Biochemist: How does a nanobody grip a mostly helical surface where small nonpolar patches lie among acidic and basic side chains? That is the problem at this site on a MarR family winged helix-turn-helix transcriptional regulator.

The target is: MLHTLAHKGPMRLTTLKASEQITQPAITQLVSRLEREGLVERQPDPEDGRAVLVRVTPAGAQIVRTRYEDRVRRFSQLIEALTPEERRTIGVALPASARMAALMDTER

The starting nanobody is: QVQLQESGGGLVQPGGSLRLSCAASGDTSSIIVSGWYRQSPGKQRELVATIINDGDPHHVYSVKGRFTISRENAKNAWYLQMNSLKPEDTGVYYCHAILRSYLRSWGQGTQVTVSS

Here is the predicted structure of the unmutated complex.
């Protein structure tokens, strides 16, 4: 959820529910918990003052950045544990793998 | 493992000011979010403000414009400047940190009482 809000910006609860593929009570409870934790906040929709949007806070964005940095560090450590042969094989595959990752992000 | 200690609480008249301090010790480089919570009598603990290491603060609506969170990275400390205090601000104030492990660390609390 935080990753979605950090990348796509403020979203209505119904849009966020669909993106996370969970029930209405579950998304409401999750948003309320994250709001109490200071990671998201509700704000009025500037185009419709009766609607409410959910946005990531600076603290929530920091969590997303930290998770990304941790994943990059773990990937680098795994590469260092590979044999030279394994590293060469991955290097040959990197352009295609990066293309696949980019295609997956556009489907979200 | 991070230990947090609050200071600066006390009794103040409505309209007055207080500055709370939180000193962090232990594995302080693991702190990614710093903050303040409060607990009023008979209520649940609630967020007051957060700040990240790069200095981007966030304040809840009820204190925006009256309270200011700040961080002093060199001292592993952060502060809550509380101005224009109201009786509704009475409660126990807790400093709070989110660690890189996503665990949360809490101080022991400092009492703030706003009474005429």

Structural biologist: All structures and outcomes here are computed, and none has been checked by experiment. Numbering runs sequentially along each chain, not by an antibody scheme.

In CDR1, Ile32 rests on target Thr66 and Val33 on target Ala59. In CDR2, Ile52 meets target Pro58 and Gln62, while His58 lies against target Thr57 and Pro58. Framework Tyr37 hydrogen-bonds to the target backbone at Arg36 and Glu37, and CDR3 contributes Arg100, Tyr102 and Arg104. Each variant is built on the best design so far, the template, and compared with it.

Biochemist: What comes of changing aspartate 56 to methionine, isoleucine 98 to methionine and arginine 104 to asparagine?

Structural biologist: Predicted binding is reduced. The methionines settle against target Pro58 and Ile63, which their predecessors only graze. But the salt bridge from Arg104 to target Glu37 goes, as does the hydrogen bond from Tyr102 to target Asp70. The added packing apparently cannot repay those losses.

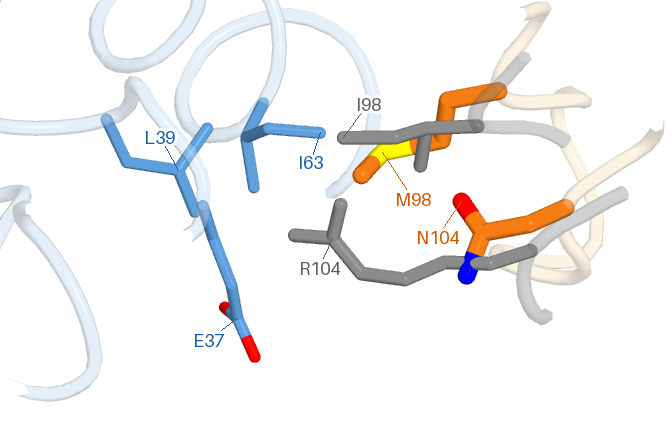
Isoleucine 98 to methionine and arginine 104 to asparagine, with old side chains gray, new ones orange, and target Glu37, Leu39 and Ile63 blue. Here and below, any dashes link polar atoms that lie close in one sampled model; the description keeps to bonds found in a majority of the models.

Biochemist: And isoleucine 52 to glycine, isoleucine 98 to phenylalanine and arginine 104 to phenylalanine?

Structural biologist: The predicted effect is strongly negative, with no reliable placement of the nanobody. Glycine removes the side chain covering target Pro58 and Gln62, and phenylalanine cannot form a salt bridge with target Glu37. Any of the three changes could contribute.

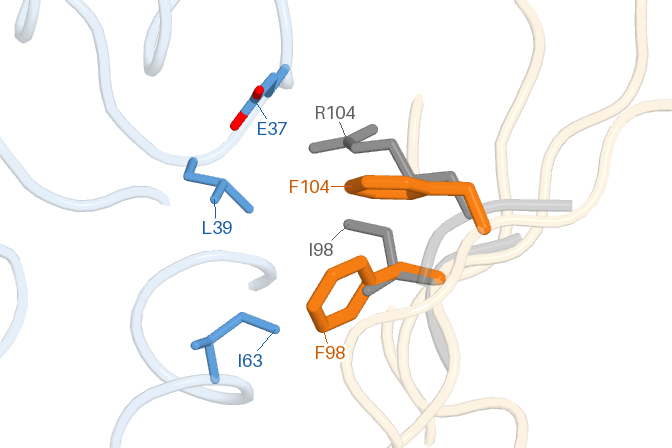
Arginine 104 to phenylalanine and isoleucine 98 to phenylalanine, laid onto the template's pose near target Glu37, Leu39 and Ile63.

Biochemist: What about isoleucine 98 to threonine, arginine 100 to tyrosine and tyrosine 102 to tryptophan?

Structural biologist: This variant is far less likely to bind, by the model. In the template, Arg100 pairs with target Glu69 and Asp70. Losing its charge while enlarging the ring at 102 may spoil the fit, though the new contacts are too uncertain to read.

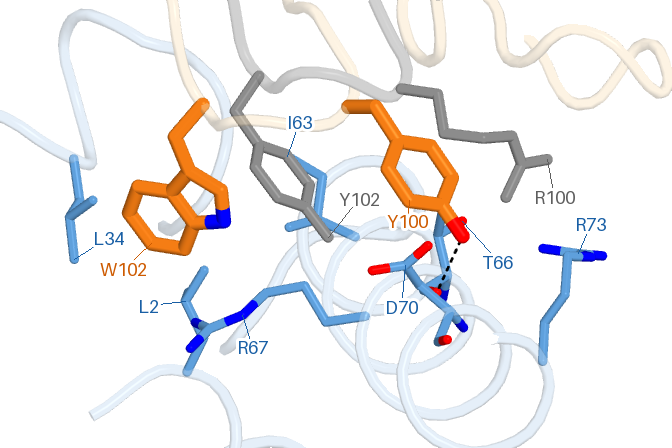
Tyrosine 102 to tryptophan and arginine 100 to tyrosine, with target residues including Ile63, Thr66, Arg67 and Asp70.

Biochemist: Suppose tyrosine 102 to tryptophan comes with isoleucine 52 to tyrosine and histidine 58 to tyrosine?

Structural biologist: Predicted binding falls sharply, and no dependable pose emerges. Larger rings replace both residues packed around target Pro58, as well as the tyrosine lying on target Ile63, Thr66 and Arg67. Crowding is plausible at either spot.

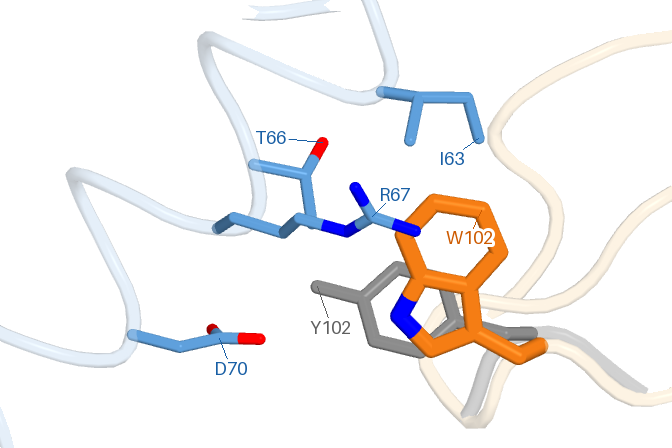
Tyrosine 102 to tryptophan, laid onto the template's pose beside target Ile63, Thr66, Arg67 and Asp70.

Biochemist: How about isoleucine 52 to tyrosine, histidine 58 to threonine and arginine 104 to serine?

Structural biologist: Together they are predicted to diminish binding greatly. The complex is poorly defined, perhaps because the packing around target Pro58 and the salt bridge to target Glu37 are disturbed at once.

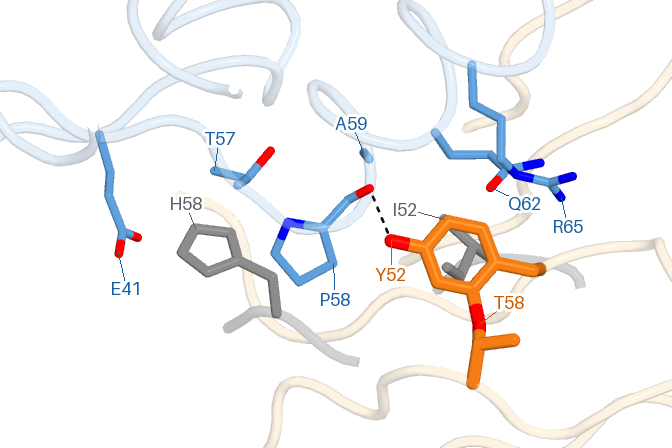
Isoleucine 52 to tyrosine and histidine 58 to threonine, near target Glu41, Thr57, Pro58 and Gln62.

Biochemist: What does isoleucine 52 to histidine do alone?

Structural biologist: Its predicted effect is strongly negative. This single change leaves the nanobody without a convincing pose, which suggests that a flat, polar ring is a poor substitute for a compact branched side chain against target Pro58 and Gln62.

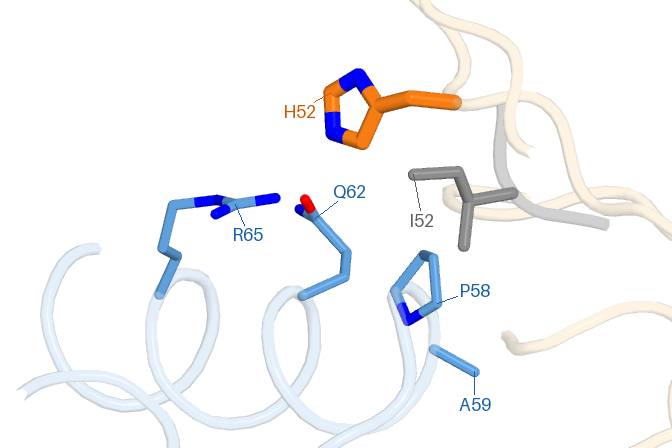
Isoleucine 52 to histidine, beside target Pro58, Ala59, Gln62 and Arg65.

Biochemist: And threonine 50 to aspartate, aspartate 56 to lysine and arginine 104 to glutamine?

Structural biologist: Binding is much less likely, by the model, and the arrangement is uncertain. Thr50 and Asp56 only brush target Ala59 and Pro58. New charges beside those nonpolar residues may be costly, and glutamine lacks the charge that pairs with target Glu37.

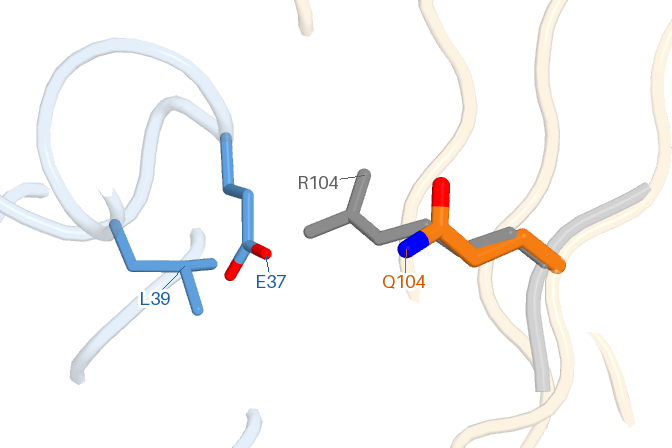
Arginine 104 to glutamine, laid onto the template's pose near target Glu37 and Leu39.

Biochemist: What about just isoleucine 52 to arginine?

Structural biologist: Predicted binding is greatly reduced, again without a trustworthy pose. A long, charged side chain probably cannot reproduce isoleucine's packing on target Pro58 and Gln62, and nearby target Arg65 might repel it.

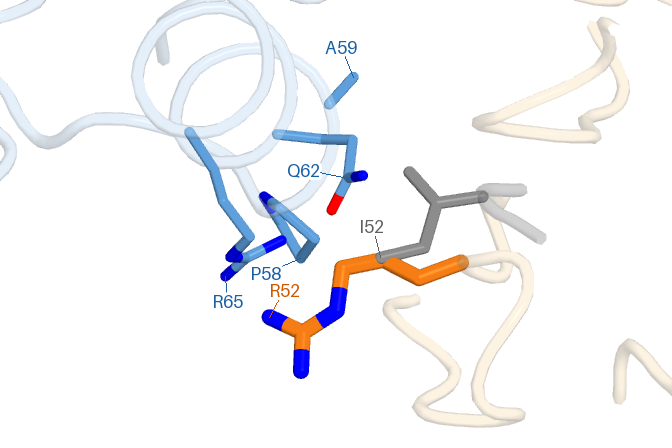
Isoleucine 52 to arginine, beside target Pro58, Ala59, Gln62 and Arg65.

Biochemist: And tyrosine 102 to glutamate?

Structural biologist: That is predicted to boost binding, and the variant becomes the template. Tyrosine lies across target Ile63, Thr66 and Arg67 and hydrogen-bonds to Asp70. Glutamate keeps the Ile63 contact and forms a salt bridge with Arg67, while nanobody Arg100 gains packing on target Asp70. Pairing with the target's positive charge seems worth more than covering it with a ring.

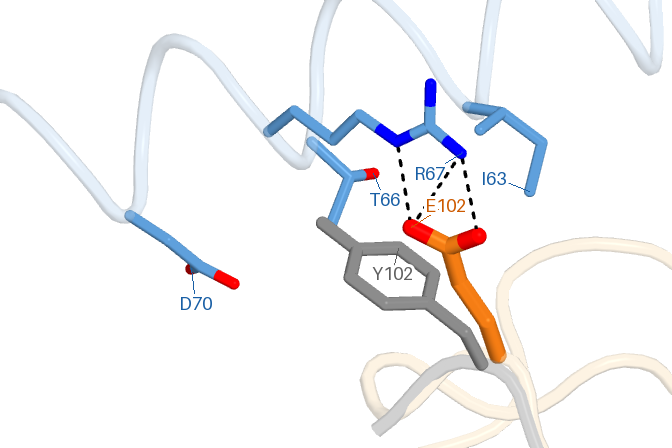
Tyrosine 102 to glutamate, beside target Ile63, Thr66, Arg67 and Asp70.

Biochemist: On that template, what does arginine 100 to isoleucine do?

Structural biologist: The predicted effect is negative. Isoleucine still touches target Thr66 but gives up the packing and salt bridge with Asp70, and nanobody Ile32 loses contact with target Ile63. Arginine's charge appears useful despite sitting close to target Arg73.

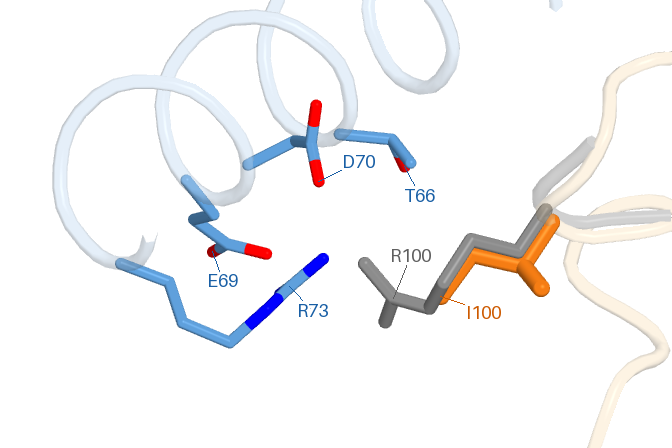
Arginine 100 to isoleucine, near target Thr66, Glu69, Asp70 and Arg73.

Biochemist: How about isoleucine 32 to arginine, arginine 100 to leucine and arginine 104 to serine?

Structural biologist: Predicted binding drops steeply, and the nanobody cannot be placed with confidence. The salt-bridge partners of target Asp70 and Glu37 both vanish, and a charge arrives where Ile32 nestles against target Gln62, Ile63 and Thr66. Their separate costs are unknown.

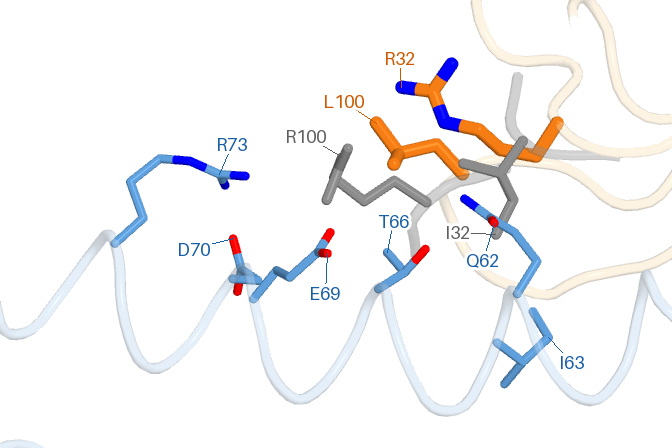
Isoleucine 32 to arginine and arginine 100 to leucine, near target Gln62, Ile63, Thr66 and Asp70.

Biochemist: What follows from threonine 28 to isoleucine, aspartate 54 to glutamate and glutamate 102 to tyrosine?

Structural biologist: The variant is less likely to bind, by the model. Neither Ile28 nor Glu54 makes a lasting contact. Tyr102 recovers its old contacts at the expense of the salt bridge to target Arg67, and Ile32 slips off target Gln62. The reversal at 102 is the likeliest cause, given its earlier effect alone.

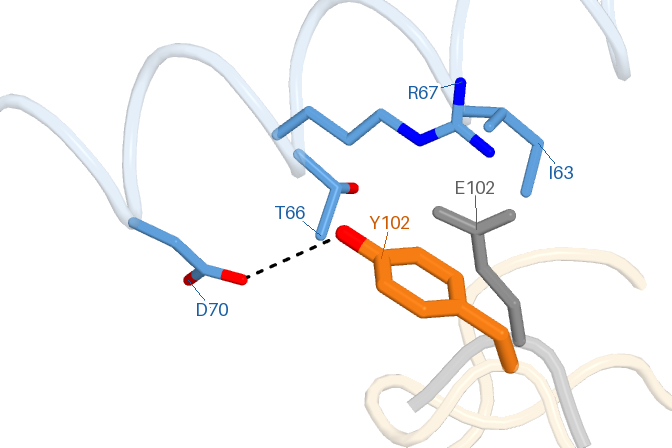
Glutamate 102 to tyrosine, beside target Ile63, Thr66, Arg67 and Asp70.

Biochemist: And glutamate 102 to aspartate?

Structural biologist: Predicted binding is essentially unchanged, so the template keeps glutamate. The shorter acid still pairs with target Arg67 but no longer packs against Ile63. Elsewhere, Ile52 gains contact with target Ala59, Ile32 and Val33 leave target Gln62, and Tyr37 loses its hydrogen bond to target Glu37. Charge seems to matter more than length at 102.

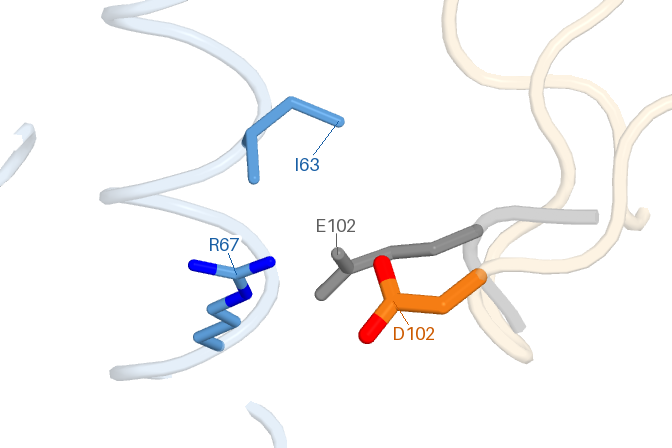
Glutamate 102 to aspartate, beside target Ile63 and Arg67.

Biochemist: What about glutamate 102 to proline?

Structural biologist: It is predicted to diminish binding severely. Proline holds on to neither Arg67 nor Ile63 of the target, and may also distort the loop. Nanobody Ile98 picks up target Ile63, while Asp56 loses the packing on target Pro58 that it has in this template.

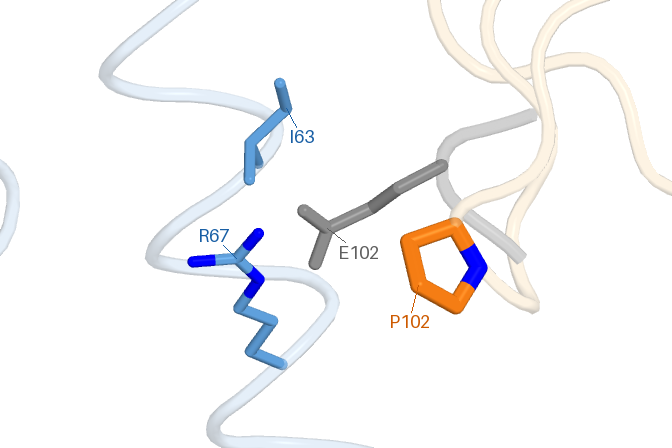
Glutamate 102 to proline, beside target Ile63 and Arg67.

Biochemist: And aspartate 54 to arginine?

Structural biologist: The predicted effect is about neutral, and the template stays. Aspartate only skims target Arg65, and arginine finds no steady partner, so this position probably lies too far out for its charge to matter.

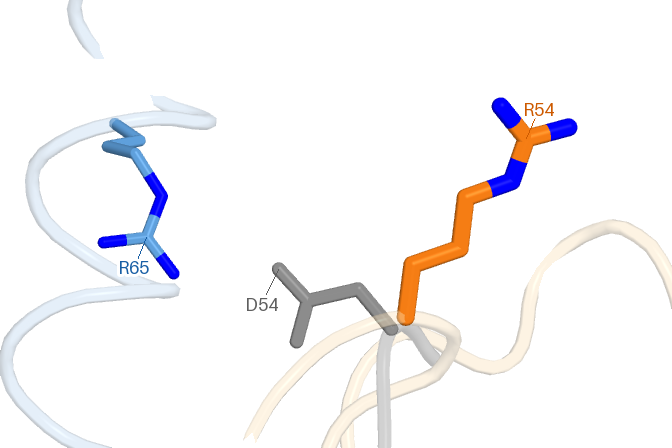
Aspartate 54 to arginine, near target Arg65.

Biochemist: What comes of isoleucine 52 to threonine, aspartate 56 to leucine and proline 57 to tyrosine?

Structural biologist: Predicted binding is improved, making this the template. Thr52 keeps the contact with target Pro58 but not Gln62. Leu56 packs against that proline in place of aspartate, and Tyr57, like its predecessor, only grazes it. Thr50 gains packing on target Ala59, while Ile32 loses target Ile63 and His58 loses target Pro58. Leucine may suit the nonpolar proline ring better than an acid does, and threonine preserves isoleucine's branching, but no one change can take the credit.

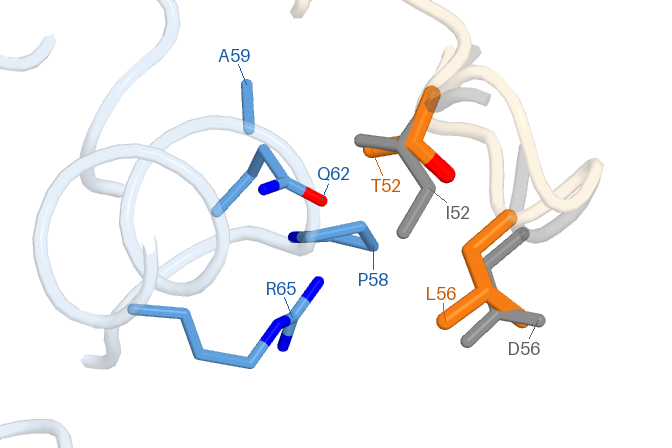
Isoleucine 52 to threonine and aspartate 56 to leucine, near target Pro58, Ala59, Gln62 and Arg65.

Biochemist: Which design is best overall?

Structural biologist: This last template, carrying Thr52, Leu56, Tyr57 and Glu102. Its predicted binding is far better than the starting nanobody's, and its interface is modelled with moderate confidence.

Its sequence is: QVQLQESGGGLVQPGGSLRLSCAASGDTSSIIVSGWYRQSPGKQRELVATITNDGLYHHVYSVKGRFTISRENAKNAWYLQMNSLKPEDTGVYYCHAILRSELRSWGQGTQVTVSS

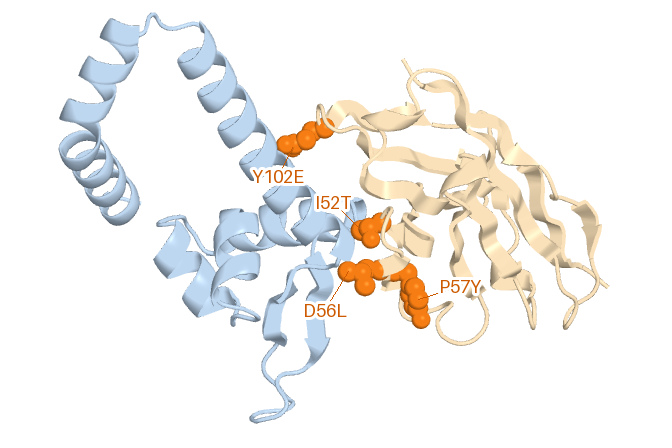
The final complex, with the target pale blue, the nanobody pale orange and the side chains that differ from the start as orange spheres.

Biochemist: So what does this target want from a binder?

Structural biologist: The predictions favor matched charges along CDR3: arginine at 100 for target Glu69 and Asp70, an acid at 102 for target Arg67, and arginine at 104 for target Glu37, although 104 is never changed alone. They also favor compact, uncharged side chains from CDR1 and CDR2, with Ile32, Val33, Thr50, Thr52 and Leu56 covering target Pro58, Ala59, Gln62 and Thr66. Beside these, His58 rests on target Glu41 and Thr57, and Tyr37 holds the target backbone.

They disfavor removing either of those arginines, replacing the acid at 102 with tyrosine or especially proline, and putting histidine or arginine at 52, where a small branched side chain appears to fit best.